Target, a GIY-YIG nuclease family protein from Undibacterium (possibly a single domain): MDRLRKSQLKFAYKMALPPHGLYVIRNLATGACYVDISTNTTSMLNRHRFELVRGNHRCKAMQQDWKQYGDAGFVMEVLQPLEERAEPDFDYAAALAEMLKQWRENNPALVEKLYNS

Starting binder, a 115-residue nanobody (VHH): QVQLQESGGGLVQAGGSLRLSCAASGSNTSHSSYTWYRQAPGKQREWVATMTVLGLLKYASSVEGRFTLSRDNAKNTVYLQMNSLKPEDTAVYYCNLWNVYNEYWGQGTQVTVSS

Predicted starting complex, target first:
């Protein structure tokens, strides 16, 4: 297992604990991105990739760019995990919504280029 | 917050080499994706290479095989080794970082390749 593979496994192990979070799909060629929250970011990113590969993603602009630039021109990753909470009634939906709101406020130039504005 | 400092640009003859550095400092620099972009006068900014959060390396077709990304974790620095440079590689090179919260840009470093 090469050094790059080892780093990938270490990062994935650290990220496996909290499924909730903010994720991104970035078009590296144009700077456009798709940014959203999910209660399971890994599953959501896998679903996005599956739909883009099949050619039937609901976001038409991103689907069009995927056809033009391919998988090689995109990055899909978790931006910010939401840590698991001990409280059984913790409002994850509200915390995720606040996380997305803060990200948008901090990144106005990227908001102008969002696929999912 | 994060601050990015590019260095290593300069004037070089075609066929030569340069190594660009992007040193990151501040909070939340772990779990970051690093990207190099370049912009020549009168042209749009062009993607060059990316090191993903997981450490995968991606390259634009125009530079693949000539440019190599690497990282020094102790210095929190990403390098772009540029070999077999061509006049069309002349541009300002920008380091871009995405961390768990934000996107950040460096100020850029000029690379000029003379024929």
């Amino acid at each position: 297992m090469d050094r790059l593979r080892k780093s990938q496994l270490k990062f994935a192990y650290k990220m496996a604990l909290p499924p909730h979070g903010l994720y991104v799909i970035r078009n590296l060629a144009t700077g456009a991105c798709y940014v959203d929250i999910s209660t399971n970011t890994t599953s959501m990113l896998n679903r996005h990739r599956f739909e883009l590969v099949r050619g039937n993603h609901r976001c038409k602009a991103m689907q069009q760019d995927w056809k033009q630039y391919g998988d090689a021109g995109f990055v899909m990753e978790v931006l910010q995990p939401l840590e698991e909470r001990a409280e059984p009634d913790f409002d994850y939906a509200a915390a995720l919504a606040e996380m997305l709101k803060q990200w948008r406020e901090n990144n106005p130039a990227l908001v102008e280029k969002l696929y999912n504005s | 917050q994060v601050q990015l400092q590019e260095s290593g640009g300069g004037l070089v003859q075609a066929g030569g080499s340069l190594r660009l550095s992007c040193a990151a400092s501040g909070s939340n620099t772990s779990h970051s994706s690093y990207t190099w972009y370049r912009q020549a006068p009168g042209k749009q900014r062009e993607w060059v290479a990316t090191m993903t959060v997981l450490g995968l390396l991606k390259y634009a077709s125009s530079v693949e095989g000539r440019f190599t990304l690497s990282r020094d974790n102790a210095k929190n620095t990403v390098y772009l080794q540029m070999n077999s440079l061509k006049p069309e590689d002349t541009a300002v090179y920008y380091c871009n970082l995405w961390n768990v919260y934000n996107e950040y840009w460096g100020q850029g470093t000029q690379v000029t390749v003379s024929s």

The site centred on the target's strand residues V24, R26, V75, E77 and L79, bordered by loop residue L28 and helical residues D71 and L110. The starting nanobody met it mainly through CDR2 and CDR3, with help from S33 in CDR1 and framework W47. Numbering is sequential along each chain and follows no antibody scheme.

All structures and effects on binding came from computational prediction, not measurement. Each mutant was built on and compared with the baseline, the best design up to that point. All substitutions were in the binder.

## Mutant 1

S33→L/N96→D seemingly had lower predicted affinity than the baseline, the starting design. In CDR1, leucine gave up serine's hydrogen bond to target R26 and packed against target V75. In CDR3, position 96 went from no stable contact to a salt bridge with that arginine, which binder Y37 and E103 also engaged. These gains left the decline unexplained.

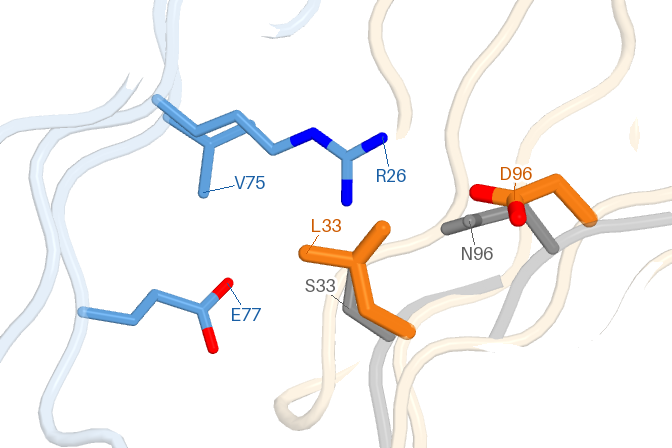
S33→L/N96→D near target R26, V75 and E77, with old side chains gray, new ones orange and target residues blue. Each close-up shows one of several predicted models, with close polar atoms joined by dashes; the text counts only contacts that most of the models share.

## Mutant 2

T52→S was predicted to be strongly beneficial for binding and became the baseline. This CDR2 residue kept its packing against target V75 and added a hydrogen bond to target E77, whose contacts now included binder L54. Removing threonine's methyl group probably let the hydroxyl and the surrounding loop settle against the strand.

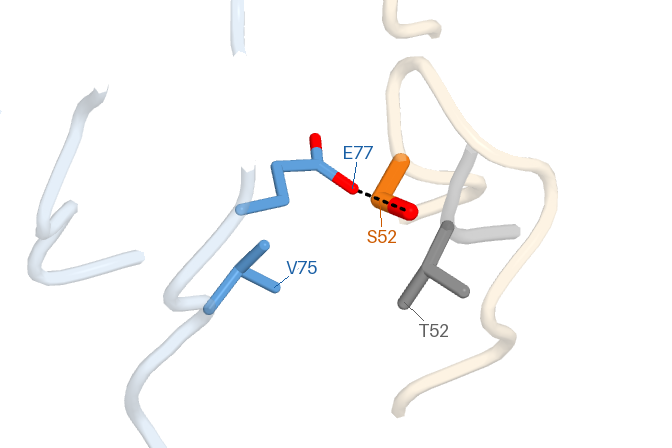
T52→S beside target V75 and E77.

## Mutant 3

N96→D/W98→F reduced predicted binding and was dropped. D96 again formed a salt bridge with target R26. In CDR3, phenylalanine kept most of tryptophan's packing but exchanged target W103 for C33. Nearby, binder V100 lost its hold on target L79, W103 and N106, a loosening that may have outweighed the new charge pair.

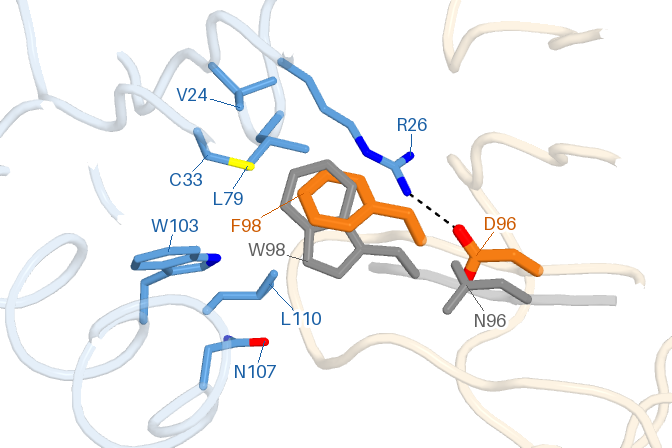
N96→D/W98→F with target V24, R26, C33, L79, W103 and L110.

## Mutant 4

The modelled affinity of S52→T/N99→S/N102→M was far below the baseline's. Threonine still touched target V75 but lost the hydrogen bond to target E77. The binder shifted, and its V53 and L54 lost their backbone hydrogen bonds to E77 too. CDR3 positions 99 and 102 were marginal before and after, so the reversion at 52 was the likeliest cause.

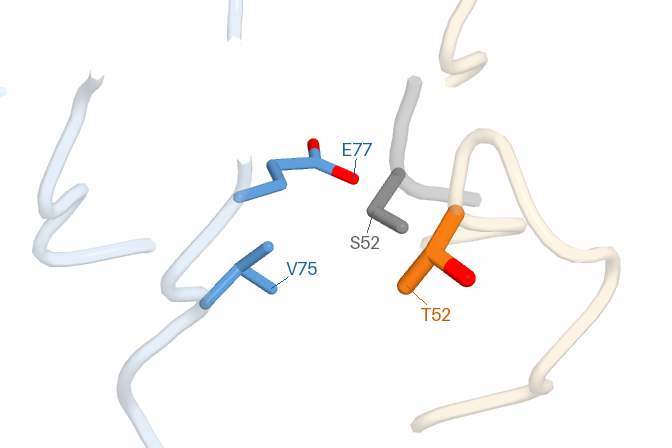
S52→T beside target V75 and E77.

## Mutant 5

L54→V/N96→R/N102→I was likely very detrimental to binding, according to the prediction. No reliable binding arrangement emerged, so new contacts could not be read. Binder L54 had packed against target E77 and bonded to it through the backbone. Arginine at 96 might have repelled target R26, but the substitutions were not separated.

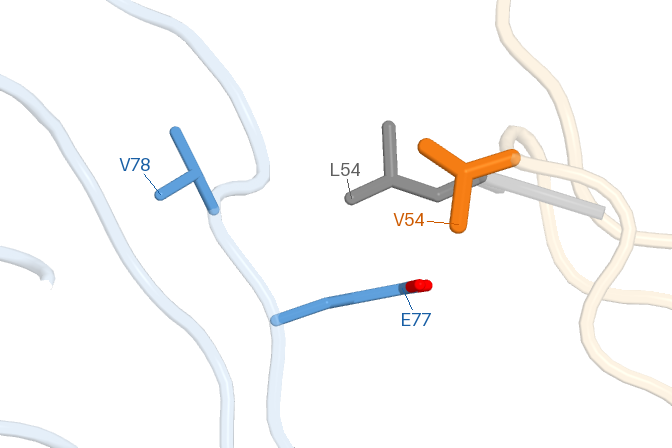
L54→V, overlaid on the baseline's pose, near target E77 and V78.

## Mutant 6

S33→G/E103→Q sharply reduced predicted binding. Glycine had no hydroxyl to bond with target R26. In CDR3, glutamine packed against target L110, which glutamate had only grazed, while binder W98 lost that contact and binder K58 left target V75. The missing hydrogen bond and a more flexible CDR1 were plausible contributors.

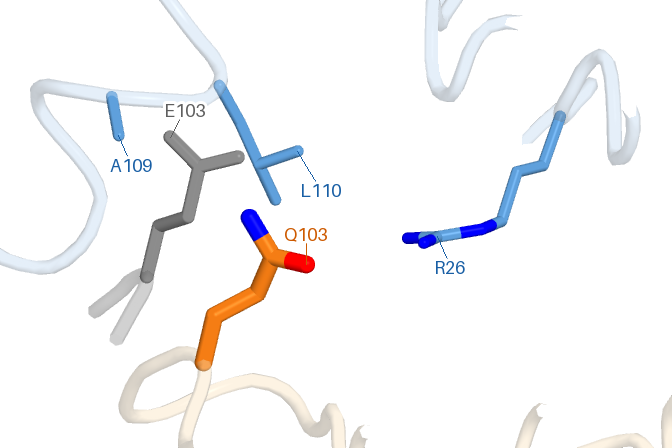
E103→Q near target R26, A109 and L110.

## Mutant 7

S33→G/N96→Y/V100→L appeared to have lower computed affinity than the baseline. Glycine again lost target R26, although Y96 supplied its own hydrogen bond to it. In CDR3, leucine kept valine's packing on target L79 and Q80 but lost packing on target W103 and a backbone hydrogen bond to target N106, suggesting that the longer side chain fitted less well.

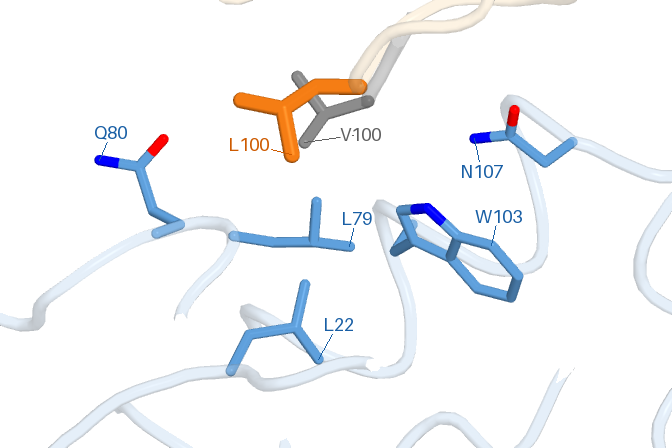
V100→L among target L22, L79, Q80, W103 and N107.

## Mutant 8

L54→A/Y101→Q was predicted to benefit binding and became the baseline. Alanine gave up leucine's packing on target E77 but kept the backbone hydrogen bond, which needs no large side chain. CDR3 position 101 stayed peripheral.

Elsewhere, binder K58 gained a salt bridge with target D71, and binder H31 a hydrogen bond to target L79's backbone. Binder V100 traded packing on target Q80 and W103 for a backbone hydrogen bond to W103. The pair may have helped by letting the loops reseat.

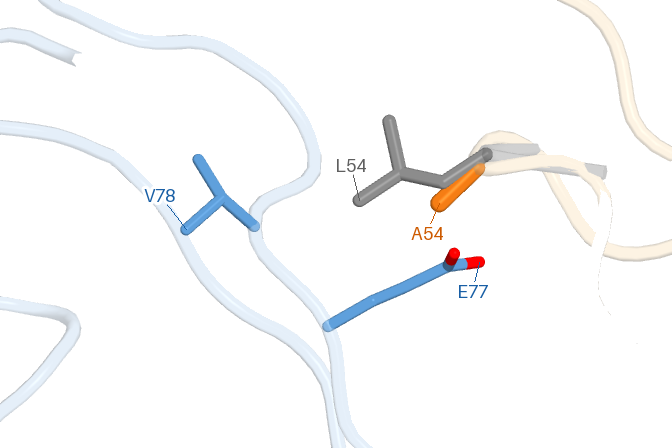
L54→A beside target E77 and V78.

## Mutant 9

A54→E/W98→Y weakened modelled binding. Glutamate kept the backbone bond to target E77 and added one to target V78's backbone, but brought a negative charge close to E77's own. Tyrosine lost tryptophan's packing on target W103 and hydrogen bond to target N107. Repulsion, poorer CDR3 contact or both could have been responsible.

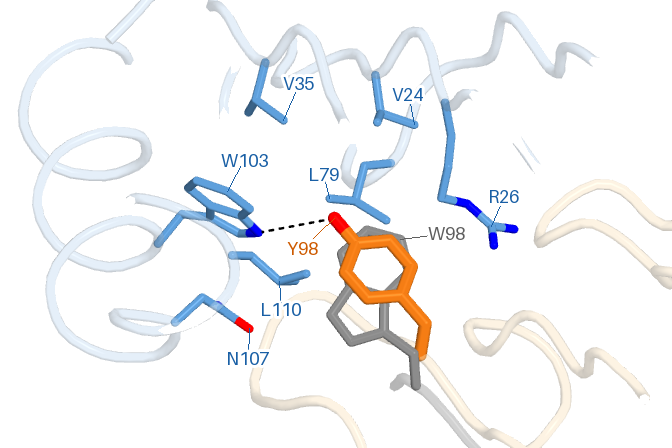
W98→Y with target R26, L79, W103, N107 and L110.

## Mutant 10

K58→Y/Y59→M, both in CDR2, had much lower predicted affinity than the baseline. Lysine had formed a salt bridge with target D71 and hydrogen bonds to the backbone of target D71 and F74. Tyrosine kept only packing on target L28 and V75, and the binder shifted. Position 59 went from grazing target A72 to no stable contact, so losing lysine's charged tip probably mattered more.

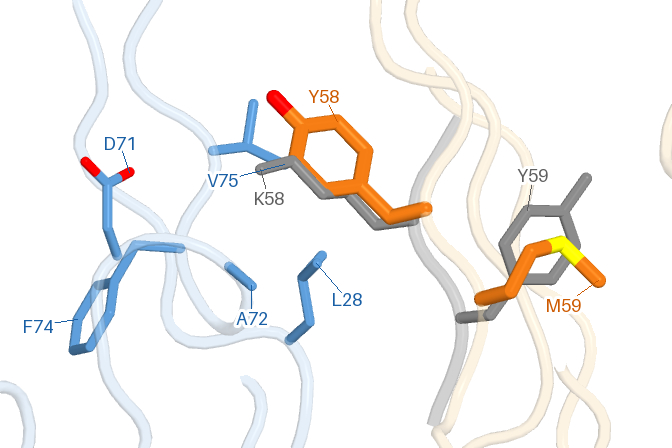
K58→Y/Y59→M with target L28, D71, A72, F74 and V75.

## Mutant 11

T35→D/A54→K/Y59→W was computed to be highly detrimental to binding. In CDR1, aspartate turned a faint contact with target R26 into a salt bridge. Lysine kept the backbone bond to target E77 and packed against it without pairing charges, while W59 made no lasting contact. Binder W98 lost target W103 and N107, and binder H31 lost target L79. Complementary charges were evidently not enough.

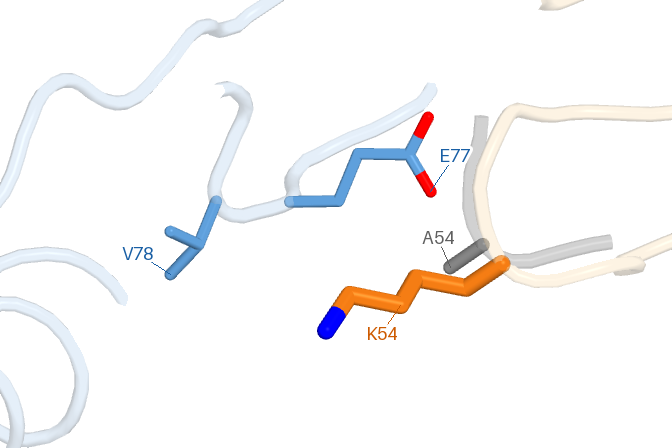
A54→K beside target E77 and V78.

## Mutant 12

V53→L/W98→F/N102→G improved predicted binding and became the baseline. In CDR2, leucine kept valine's contacts with target E77 and reached target L79. Phenylalanine gave up target W103 and N107 but added V24 to its packing on R26, L79 and L110. Position 102 remained marginal, while binder E103 gained a salt bridge with target K113 and binder Y37 bonded to target L28's backbone.

Better nonpolar packing around target V24 and L79 was a plausible reason. Since W98→F had also appeared in the unsuccessful mutant 3, its value may have depended on its companions.

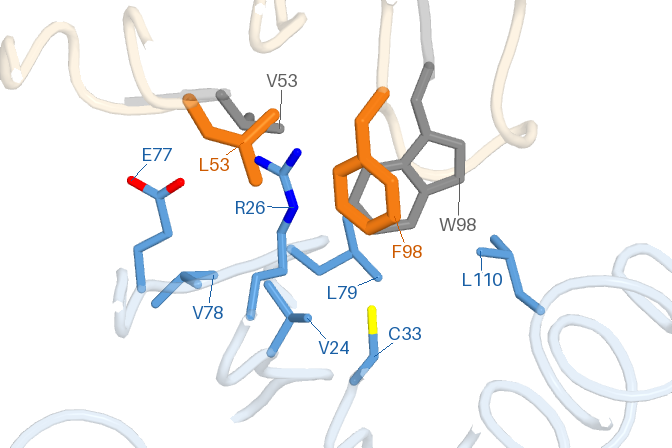
V53→L/W98→F with target V24, R26, E77, L79 and L110.

## Mutant 13

S33→E/L53→R/E103→D seemingly had lower modelled affinity than the baseline. E33 replaced a hydrogen bond to target R26 with a salt bridge. R53 bonded to the backbone of target V78 and L79 but stopped packing on E77. The shorter D103 lost target K113, and both it and binder F98 lost packing on target L110. The new polar contacts may not have repaid the lost packing.

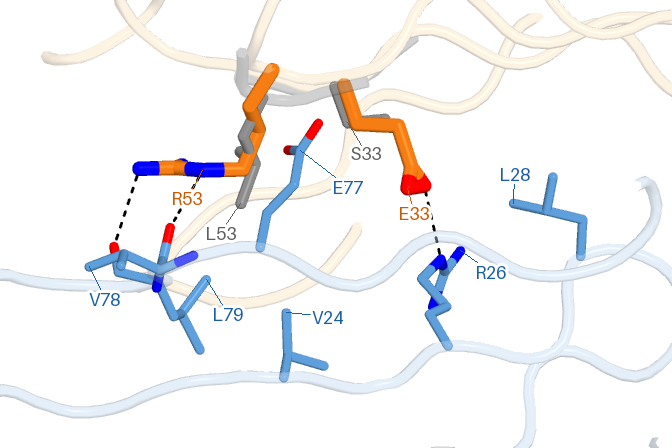
S33→E/L53→R with target R26, E77, V78 and L79.

## Mutant 14

L53→Y/N99→L/G102→S was predicted to be very detrimental to binding. Tyrosine kept leucine's contacts with target E77 and L79, and positions 99 and 102 had little contact before or after. However, binder F98 lost target V24 and binder E103 lost target K113, hinting at a disturbed CDR3.

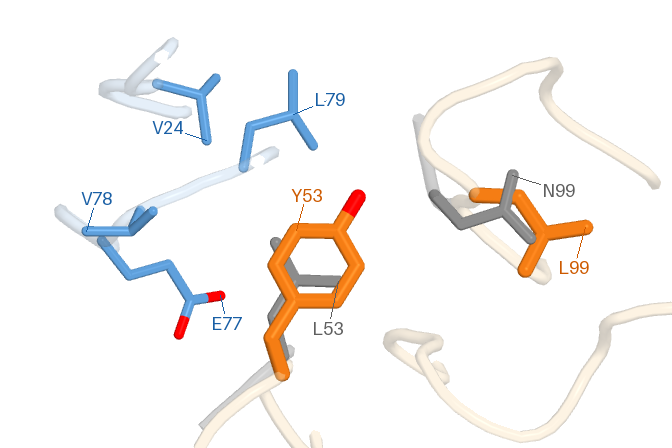
L53→Y/N99→L near target V24, E77 and L79.

## Mutant 15

N28→I/A54→S/E103→D did essentially nothing to predicted binding, and the baseline was retained. CDR1 position 28 stayed out of contact. Serine added a hydrogen bond to target E77, while aspartate kept the packing on target L110 but lost the salt bridge to K113. These changes either cancelled or mattered little.

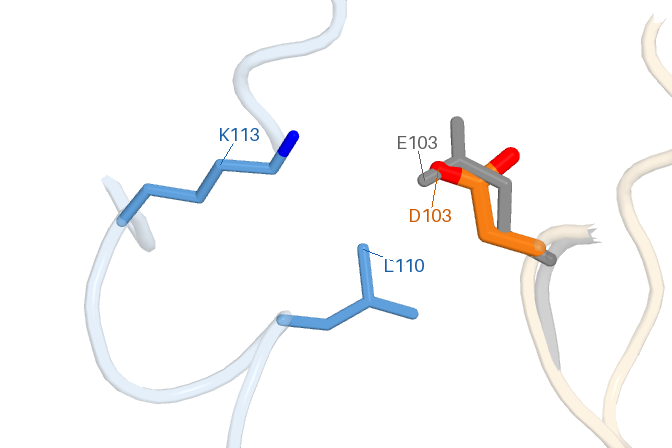
E103→D beside target L110 and K113.

## Mutant 16

The computed affinity of H31→Y/L53→F/V100→W fell far below the baseline's. In CDR1, tyrosine packed on target L17 and P81, where histidine had only brushed V78 and L79. Tryptophan kept valine's contacts and added a hydrogen bond to target Q80. Phenylalanine, however, lost leucine's packing on target E77 and L79, and binder S52 lost target V75 and E77. The added bulk may have displaced CDR2.

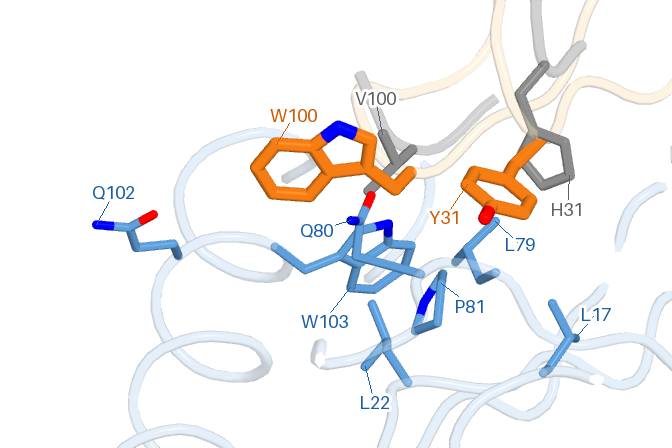
H31→Y/V100→W with target L17, L79, Q80, P81 and W103.

## Mutant 17

K58→I/F98→Y/E103→W was expected to be severely detrimental to binding, and gave no dependable pose. It removed the charges that had paired with target D71 and K113 and added a hydroxyl to the ring lying against target V24, L79 and L110. Any of these could have contributed.

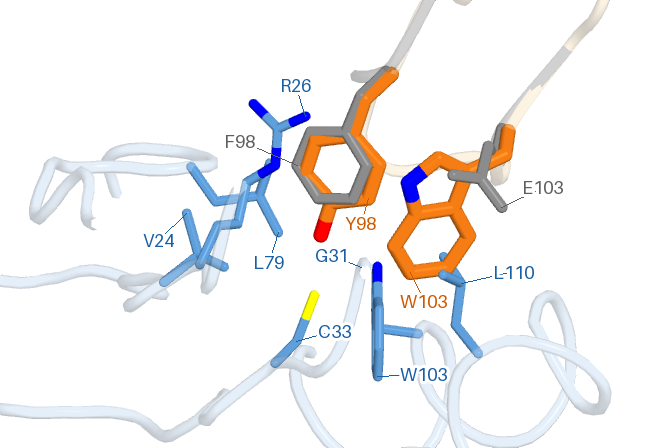
F98→Y/E103→W, overlaid on the baseline's pose, near target V24, R26, L79 and L110.

## Mutant 18

L53→Y alone reduced predicted binding. Tyrosine kept its contacts with target E77 but lost L79. As in mutant 16, binder S52 lost target V75 and E77, and binder W47 lost target A29, suggesting that an aromatic ring fitted poorly here. The larger drop in mutant 14 implied that N99→L/G102→S had added a cost of its own.

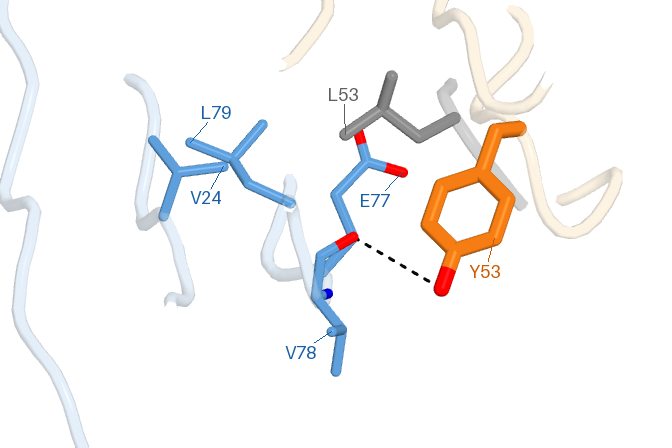
L53→Y near target V24, E77, V78 and L79.

## The final design

Mutant 12 was the best design overall, with a confidently modelled interface and much stronger predicted binding than the start. It carried T52→S/V53→L/L54→A/W98→F/Y101→Q/N102→G.

Final sequence: QVQLQESGGGLVQAGGSLRLSCAASGSNTSHSSYTWYRQAPGKQREWVATMSLAGLLKYASSVEGRFTLSRDNAKNTVYLQMNSLKPEDTAVYYCNLFNVQGEYWGQGTQVTVSS

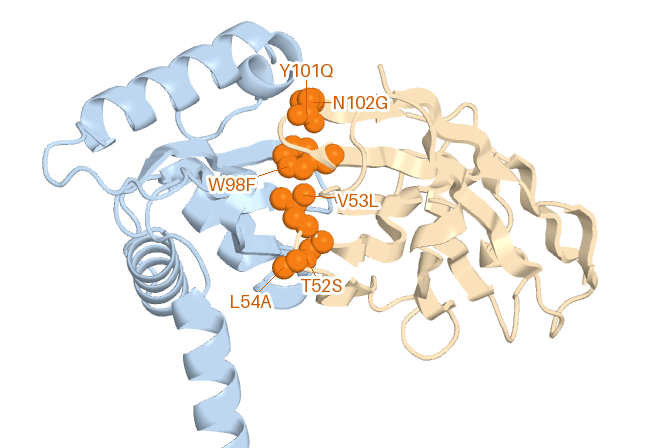
The final complex, with the target pale blue, the binder pale orange and side chains that differ from the start as orange spheres.

## What the predictions favored

The predictions favored a CDR2 seated closely against target V75, E77 and L79. That meant serine at binder position 52, the only isolated gain, an aliphatic leucine at 53 and a small alanine or serine at 54, with the backbone of 53 and 54 bonding to target E77. Lysine at binder 58 suited target D71 and the nearby backbone.

In CDR3, they favored phenylalanine or tryptophan at 98 over target V24, R26, L79 and L110, and a compact valine at 100 against target L79 and Q80. Binder E103 paired with target K113, though that bridge appeared dispensable. Binder S33 hydrogen-bonded to target R26, while Y37, W47 and T50 held target L28.

The binder changes to avoid were threonine at 52, aromatics at 53, charges at 54, tyrosine at 98, larger residues at 100 and replacement of S33 or K58, although most were seen only in combinations. No mutant that introduced an acidic partner for target R26 improved predicted binding.